# Editing a nanobody against a CheY family response regulator

The target was a chemotaxis signal relay system CheY family response regulator from Gammaproteobacteria.

Target sequence: MKKRILLVEDNLATQSQLIEILQALGYSPATANDGLGGLNLALNKRFDLIITDHKMPLMDGLVLARNLREDSFYKNVPIVLLTTDDYSLVAARAEKLNINTVLAKPLNKGDLAAALNDYAEQDIA

Starting nanobody, numbered sequentially rather than by an antibody scheme: EVQLVESGGGVVQPGGSLRLSCVASRISIRFRIMAWYRQTPGNQRDWLATITSRGSAAYADSVKGRFTVSRDNAKNTVYLQMNSLRPEDTALYYCRDSSSGYWGQGTLVTVSS

Modelled complex:
């Protein structure tokens, strides 16, 4: 199983931590430092899973998700949203954008592994 | 205000079983990723198990095969079934909503010979 993961995270220390977790789980993610860079990468390459920070400069993770959902390829590609303790403020918007995985920062490897297992079991075209 | 309340802790003999419950209030756990941790004095909280909204689970090696995490969304409750308990399982057990980062207050489990 070799899912192509895009990781969008503006904090470099957090990005490095997440890359290490993903590599330990057997993935080699592509990275972007903001939502606009993430959108550009996603539209020029194909990814099977998007992991994005919620709050980022220029284009935040919810705006990124909205733009991705306008693309036919990304209509149903899983998006994992990483957020701070403000989950209740984002839940309705996340649901509308078909973001059904939200994880609080700082991220635990076990939580991310469990979340990735949900999408490893999606083998229907 | 999110509140997670753990219960079911107590004193049990080695080899025994306990079932911990975590009831959430003011939120629905239906779409949330929920986890169990434990902590001994002077140590960091150790991750034990996580269950996703779809029911996928992951376990720490130290508890795999002995502990089972489950959820009942209708009761807004997450469970940790602990079997084959050992003295080293003595700890304060915490529920966490991994989607929001909120913690419960913990329930104490003591395994004594």
């Amino acid at each position: 199983m070799k899912k192509r993961i895009l990781l969008v995270e503006d904090n470099l220390a957090t990005q490095s931590q997440l890359i290490e977790i993903l590599q330990a789980l057997g993935y080699s993610p592509a990275t972007a430092n903001d939502g606009l860079g993430g959108l550009n990468l996603a539209l020029n390459k194909r990814f099977d899973l998007i992991i994005t920070d919620h709050k980022m400069p220029l284009m935040d993770g919810l705006v990124l998700a909205r733009n991705l959902r306008e693309d036919s390829f990304y209509k149903n590609v899983p998006i994992v949203l990483l957020t701070t303790d403000d989950y209740s403020l984002v839940a309705a918007r996340a649901e509308k954008l078909n973001i059904n995985t939200v994880l609080a920062k700082p991220l635990n490897k076990g939580d991310l592994a469990a979340a990735l297992n949900d999408y490893a079991e999606q083998d229907i075209a | 205000e999110v509140q997670l309340v753990e219960s079911g802790g107590g004193v049990v003999q080695p080899g025994g079983s306990l079932r911990l419950s975590c009831v959430a209030s003011r939120i629905s756990i239906r779409f949330r990723i929920m986890a169990w941790y434990r902590q001994t004095p002077g140590n960091q909280r150790d991750w034990l198990a996580t269950i996703t909204s779809r029911g996928s689970a992951a376990y720490a090696d130290s508890v795999k095969g002995r502990f089972t995490v489950s959820r009942d969304n209708a009761k807004n409750t997450v469970y940790l079934q602990m079997n084959s308990l050992r003295p080293e399982d003595t700890a304060l057990y915490y529920c966490r909503d991994s989607s929001s980062g909120y913690w419960g207050q913990g329930t104490l489990v003591t395994v004594s010979s």

Every structure and outcome described here was predicted by computation, and none was measured.

## Round 1: Lys50 and Tyr52

The binder's CDR2 received lysine in place of Thr50 and tyrosine in place of Thr52. Both threonines had rested on target Ala114, hydrogen bonding to target Asp111 and Asp118, respectively. The variant scored far below the starting design. It had no reliable pose, perhaps because the larger side chains could not fit against the target helix.

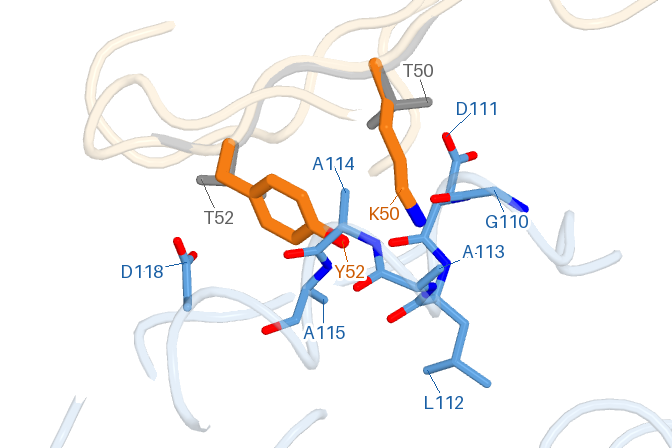
Lys50 and Tyr52 laid onto the earlier pose near target Asp111, Ala114 and Asp118, with old side chains gray, new ones orange and target residues blue. Here and below, any dashes link polar atoms that lie close in one sampled model; the description keeps to bonds found in a majority of the models.

## Round 2: Ile50 and Gly58

Isoleucine went in place of Thr50, a partner of target Asp111, and glycine in place of Ala58, which touched target Ala114. This was a much poorer predicted binder than the start and could not be placed with confidence. Losing the hydroxyl, the methyl group or both may have unseated CDR2.

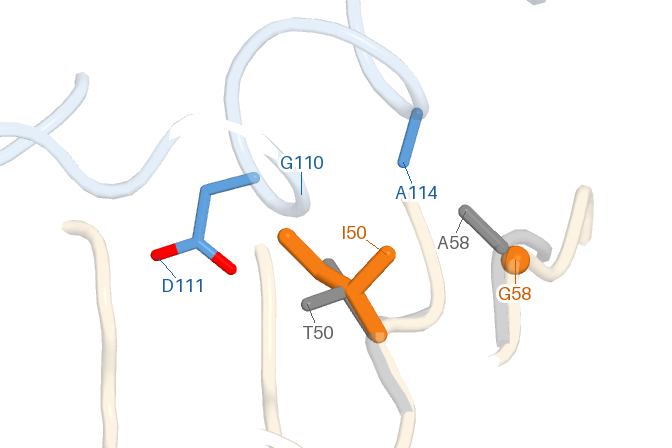
Ile50 and Gly58 laid onto the earlier pose beside target Gly110, Asp111 and Ala114.

## Round 3: Asn98 and Asp99

CDR3 took asparagine in place of Ser98 and aspartate in place of Ser99. Both serines had made backbone hydrogen bonds to target Ala104; Ser98 also bonded to target Asp111, and Ser99 to the backbone of target Val102. The pair scored far below the start, with no dependable pose. Extra bulk or negative charge plausibly disrupted pairing with the target strand.

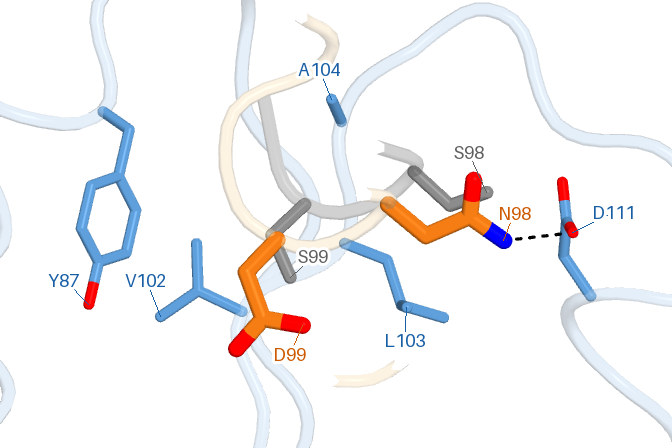
Asn98 and Asp99 with target Tyr87, Val102, Ala104 and Asp111.

## Round 4: Phe58

Phenylalanine in place of Ala58 enlarged a side chain lying on target Ala114. The result was a poorer predicted binder than the start. The ring also reached target Ala113 and Asn117, but binder Ser56 lost its hydrogen bond to target Asp118, suggesting that the bulk shifted CDR2.

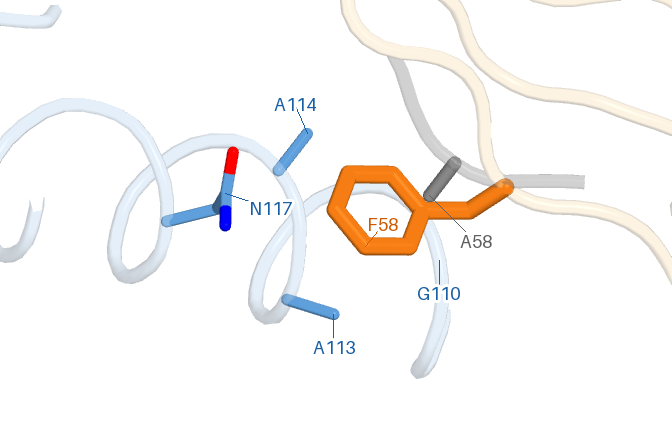
Phe58 beside target Ala113, Ala114 and Asn117.

## Round 5: Ser31 and Asn101

This round put serine in place of Phe31 in CDR1 and asparagine in place of Gly101 in CDR3. The old residues had only grazed target Tyr87 and Ala104, respectively. Scoring above the start, the variant became the running best.

Ser31 settled against target Tyr87, while Asn101 brushed target Ala104, Lys105 and Pro106. Binder Arg96 gained a hydrogen bond to the backbone of target Pro106, and binder Ser100 gained one to target Asp86. CDR3 may have been better seated, through either edit or both.

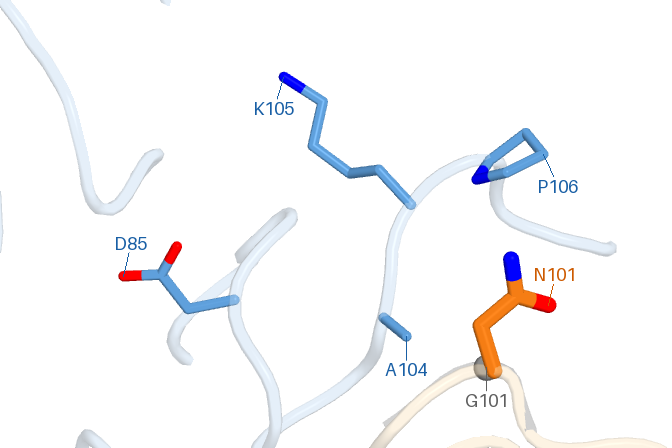
Asn101 near target Ala104, Lys105 and Pro106.

## Round 6: Leu33

Next came leucine in place of Ile33, a CDR1 residue lying against target Leu103. It gave a better predicted binder than the running best and was kept. Leucine held that contact and added target Thr101, while binder Ala58 picked up target Ala113. Branching farther from the backbone probably let it cover more of the strand.

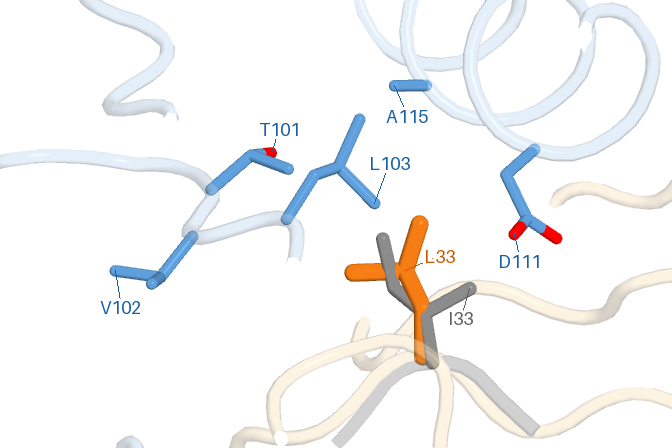
Leu33 with target Thr101, Val102 and Leu103.

## Round 7: Lys98

The edit was lysine in place of Ser98, which hydrogen bonded to target Ala104 and Asp111. It scored far below the running best. Lysine kept the Ala104 bond, reached the backbone of target Pro106 and formed a salt bridge with Asp111, but binder Arg96 lost its own bridge to that aspartate. The new charge apparently displaced an existing partner.

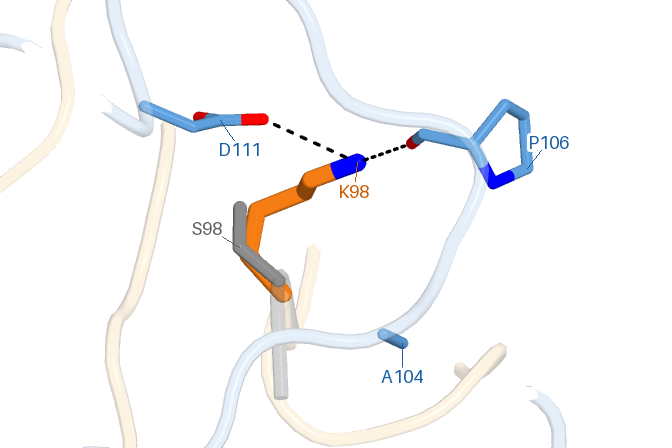
Lys98 among target Ala104, Pro106 and Asp111.

## Round 8: Asn53, Leu54 and Lys102

The binder received asparagine in place of Ser53, leucine in place of Arg54 and lysine in place of Tyr102. Ser53 had lacked a lasting contact, Arg54 had leaned on target Asp118, and Tyr102 had hydrogen bonded to target Asp86. Together they scored above the running best, and all three were carried forward.

Asn53 bonded to the backbone of target Asn100, Leu54 lay across target Asp118 and Tyr119, and binder Ser56 added backbone-mediated bonds with Asp118. Binder Lys102 and Ser100 let go of Asp86. A closer CDR2 fit seems to have outweighed that loss.

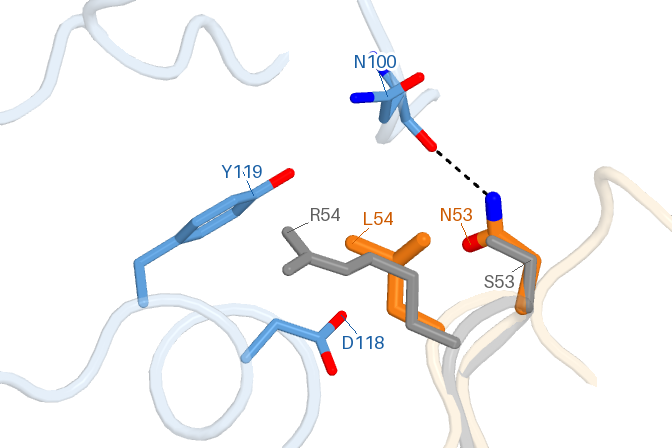
Asn53 and Leu54 with target Asn100, Asp118 and Tyr119.

## Round 9: Arg54, Arg56 and Tyr102

Arginine went in place of both Leu54 and Ser56, and tyrosine in place of Lys102. Leu54 had touched target Asp118 and Tyr119, Ser56 had made several bonds to Asp118, and Lys102 had no regular partner. A much poorer predicted binder than the running best resulted.

Tyr102 regained target Asp86, but Arg54 missed Tyr119, and Arg56 traded the Asp118 bonds for one to the backbone of target Asn117. Neither arginine formed a salt bridge, so their charge probably did little to replace the close fit.

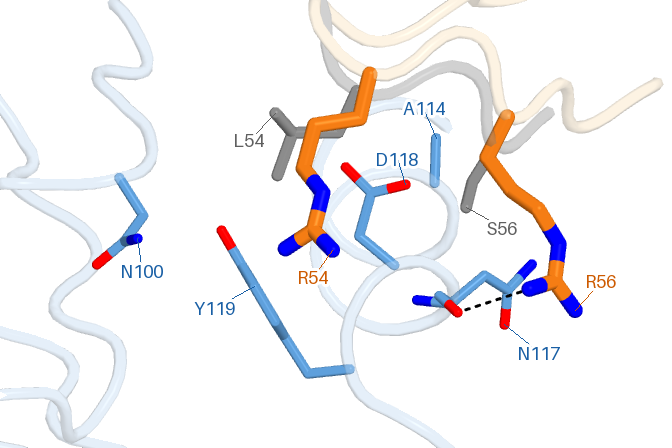
Arg54 and Arg56 near target Asn117, Asp118 and Tyr119.

## Round 10: Lys32, Val58 and Val98

This variant carried lysine in place of Arg32 and valine in place of both Ala58 and Ser98. On the target, Arg32 had touched Tyr87, Ala58 had met Ala113 and Ala114, and Ser98 had bonded to Ala104 and Asp111. It scored far below the running best.

Lys32 retained Tyr87, but Val58 lost Ala113, and Val98 met Asp111 without a hydrogen bond. Binder Asn53 and Leu54 also lost contacts. Branched, nonpolar side chains may have suited these close positions badly, although no edit was isolated.

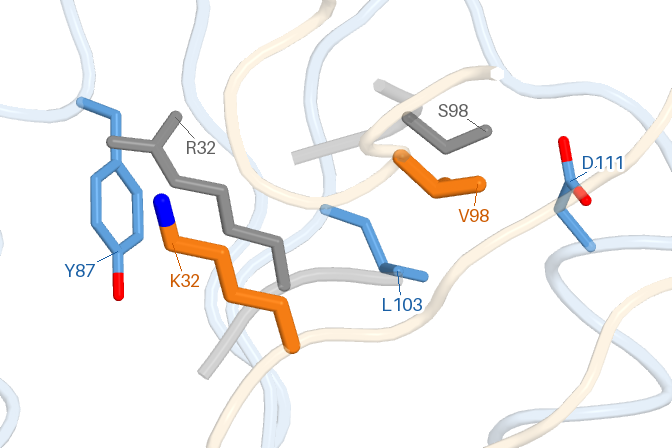
Lys32 and Val98 with target Tyr87, Leu103 and Asp111.

## Round 11: Met33, Ser53 and Arg54

Methionine in place of Leu33 came with serine in place of Asn53 and arginine in place of Leu54. The outgoing residues had contacted target Thr101 and Leu103, Asn100, and Asp118 and Tyr119, in that order. Against the running best, this was a far poorer predicted binder.

Met33 extended to target Asp111 and Ala115, but the Asn100 and Tyr119 contacts vanished, along with binder Ser56's backbone-mediated bonds to Asp118. A loosened CDR2 is a likely explanation, though methionine may have contributed.

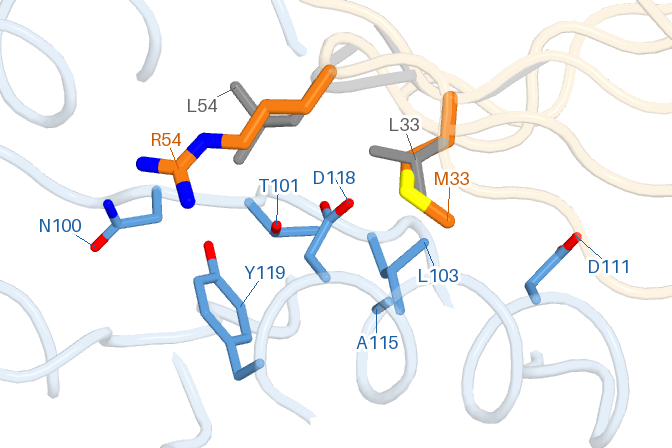
Met33 and Arg54 with target Leu103, Ala115, Asp118 and Tyr119.

## Round 12: Met50, Tyr52 and Leu99

The edits were methionine in place of Thr50, tyrosine in place of Thr52 and leucine in place of Ser99. These residues had hydrogen bonded to target Asp111, Asp118 and the Val102 backbone, respectively. The design scored far below the running best, and no convincing pose emerged. As in earlier rounds, larger residues probably could not stand in for small, hydroxyl-bearing ones here.

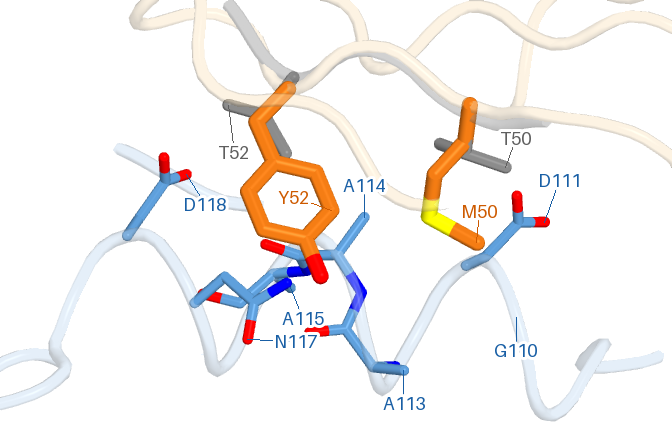
Met50 and Tyr52 laid onto the earlier pose near target Asp111, Ala114 and Asp118.

## Round 13: Phe31, Ile33 and Gly101

Three starting residues returned: phenylalanine in place of Ser31, isoleucine in place of Leu33 and glycine in place of Asn101. Ser31's backbone had bonded to target Tyr87, Leu33 had covered target Thr101 and Leu103, and Asn101 had skimmed target Ala104 through Pro106. The combination was a much poorer predicted binder than the running best.

Phe31 only grazed Tyr87, Ile33 lost Thr101, and binder Arg96 lost its bond to Pro106. Small losses across the loops may have added up.

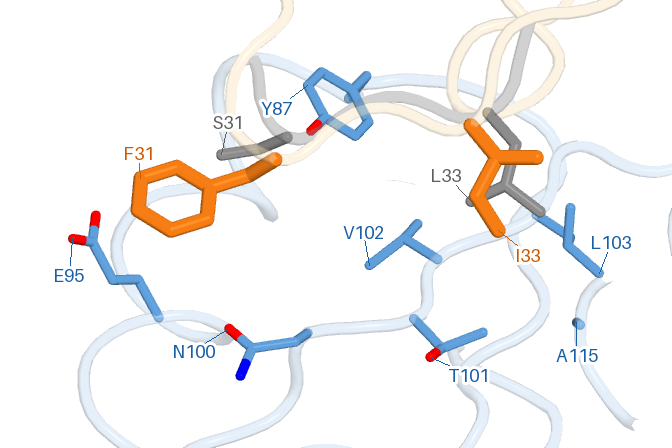
Phe31 and Ile33 near target Tyr87, Thr101 and Leu103.

## Round 14: Gly101 and Tyr102

Glycine went in place of Asn101, which lightly touched target Ala104 through Pro106, and tyrosine in place of Lys102, which had no persistent contact. This scored below the running best. Gly101 just reached Ala104, and Tyr102 just reached target Asp86. Farther away, binder Ser31, Leu54 and Ser56 each lost a contact, hinting at an indirect effect on how the nanobody sat.

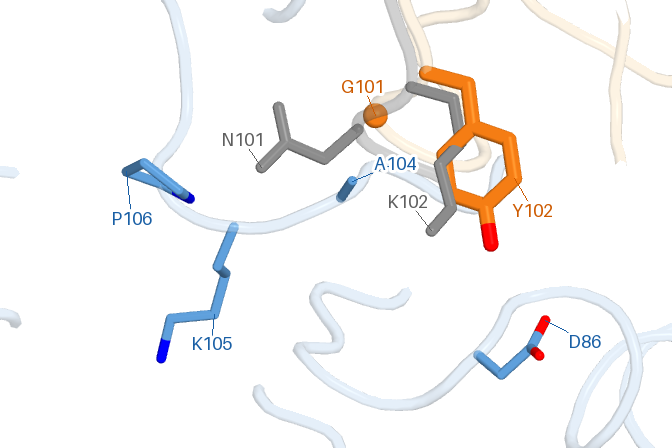
Gly101 and Tyr102 with target Asp86, Ala104, Lys105 and Pro106.

## Round 15: Ala98

Alanine in place of Ser98 removed the hydroxyl that bonded to target Asp111. The variant was a poorer predicted binder than the running best. Backbone pairing with target Ala104 survived, but the Asp111 bond went, as did binder Arg96's bond to target Pro106. This single edit suggests that the hydroxyl mattered as well as small size.

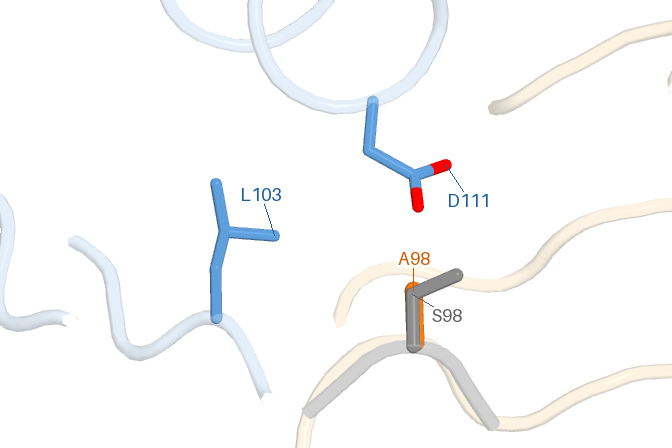
Ala98 beside target Leu103 and Asp111.

## Round 16: Ile33 and Thr57

Isoleucine in place of Leu33 was paired with threonine in place of Ala57. Leu33 had touched target Thr101 and Leu103, and Ala57's backbone had bonded to target Asn117. The pair scored above the running best, and both edits were kept.

Ile33 retained only Leu103, Thr57 made the same backbone bond, and binder Ala58 lost target Ala113. These contacts do not explain the gain. Leucine had been favored in round 6, so threonine or the changed background may have mattered, but Thr57 was never tested alone.

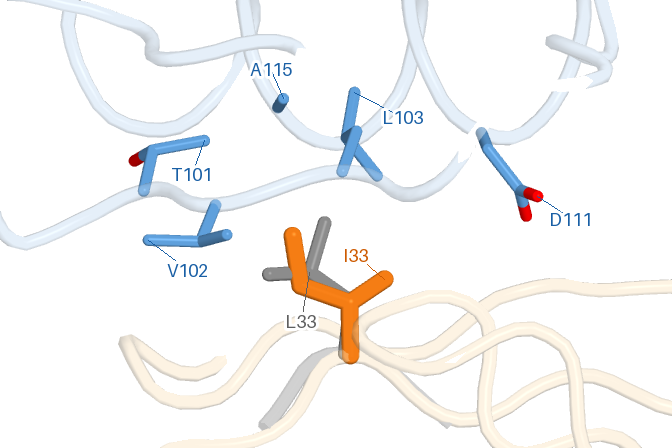
Ile33 with target Thr101, Val102 and Leu103.

## Round 17: Thr53 and Ser101

The binder took threonine in place of Asn53, which bonded to the backbone of target Asn100, and serine in place of Asn101, which brushed target Ala104 through Pro106. That made it a far poorer predicted binder than the running best. Thr53 found no stable partner, Ser101 grazed only Ala104, and binder Leu54, Ser56 and Arg96 each lost a contact. The shorter side chains may have lacked asparagine's reach.

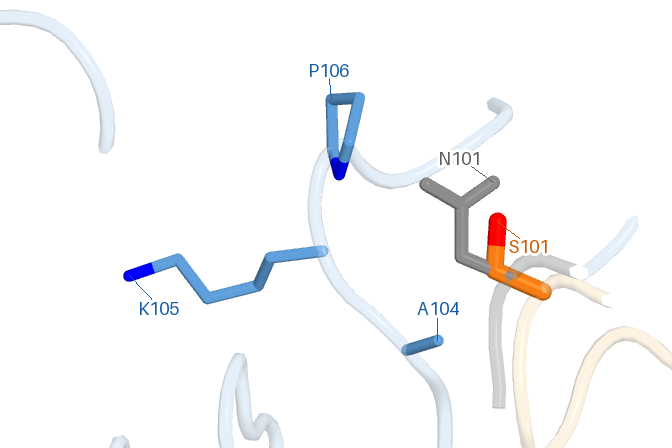
Ser101 near target Ala104, Lys105 and Pro106.

## Round 18: Glu52

Glutamate went in place of Thr52, which sat against target Ala114 and hydrogen bonded to target Asp118. The variant scored far below the running best and had no trustworthy pose. A longer, acidic side chain would probably crowd the helix and repel Asp118.

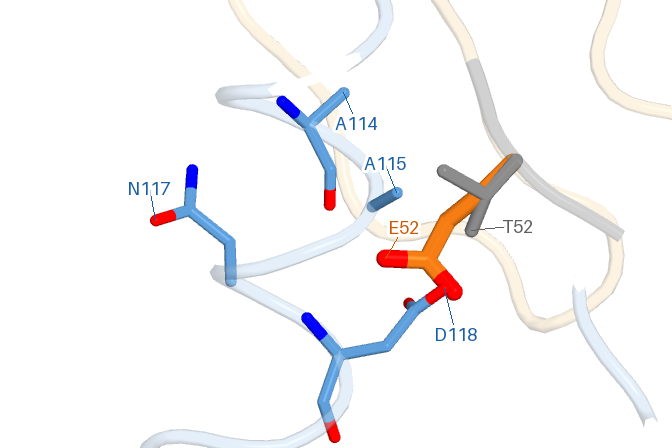
Glu52 laid onto the earlier pose beside target Ala114, Asn117 and Asp118.

## The final design and what the predictions favor

The overall best came from round 16 and was a far better predicted binder than the start. It carried six changed residues, Ser31, Asn53, Leu54, Thr57, Asn101 and Lys102, and its interface was modelled with confidence.

Final sequence: EVQLVESGGGVVQPGGSLRLSCVASRISIRSRIMAWYRQTPGNQRDWLATITNLGSTAYADSVKGRFTVSRDNAKNTVYLQMNSLRPEDTALYYCRDSSSNKWGQGTLVTVSS

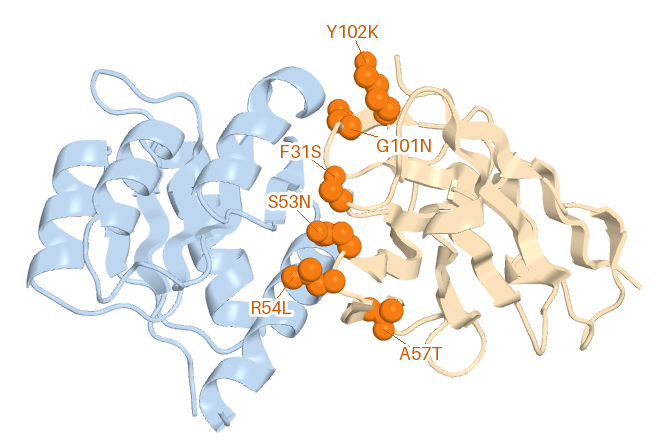
The final complex, with the target pale blue, the binder pale orange and side chains that differ from the start as orange spheres.

Along the target helix bearing Asp111, Ala114 and Asp118, the predictions favored small side chains with hydroxyl groups. Binder Thr50 and Ser98 bonded to Asp111, alongside the salt bridge from binder Arg96, while binder Thr52 and Ser56 bonded to Asp118. Compact Ala58 and framework Trp47 supplied the binder's nearby packing.

At the target strand, they favored hydrogen bonds from binder Ser98 and Ser99 to the backbone, with isoleucine or leucine at binder position 33 over target Leu103. Around the edges, binder Ser31 and Arg32 met target Tyr87, polar Asn53 reached target Asn100, and nonpolar Leu54 lay against target Tyr119. Binder Asn101 also seemed worth keeping despite its light contacts, though these edge preferences all came from combined edits.

The predictions argued against bulk at binder positions 50, 52, 56, 58, 98 and 99, against acidic residues near the target's aspartates, and against a positive charge competing with Arg96. Extra contacts were usually a poor exchange for the short hydrogen bonds at the center of the interface.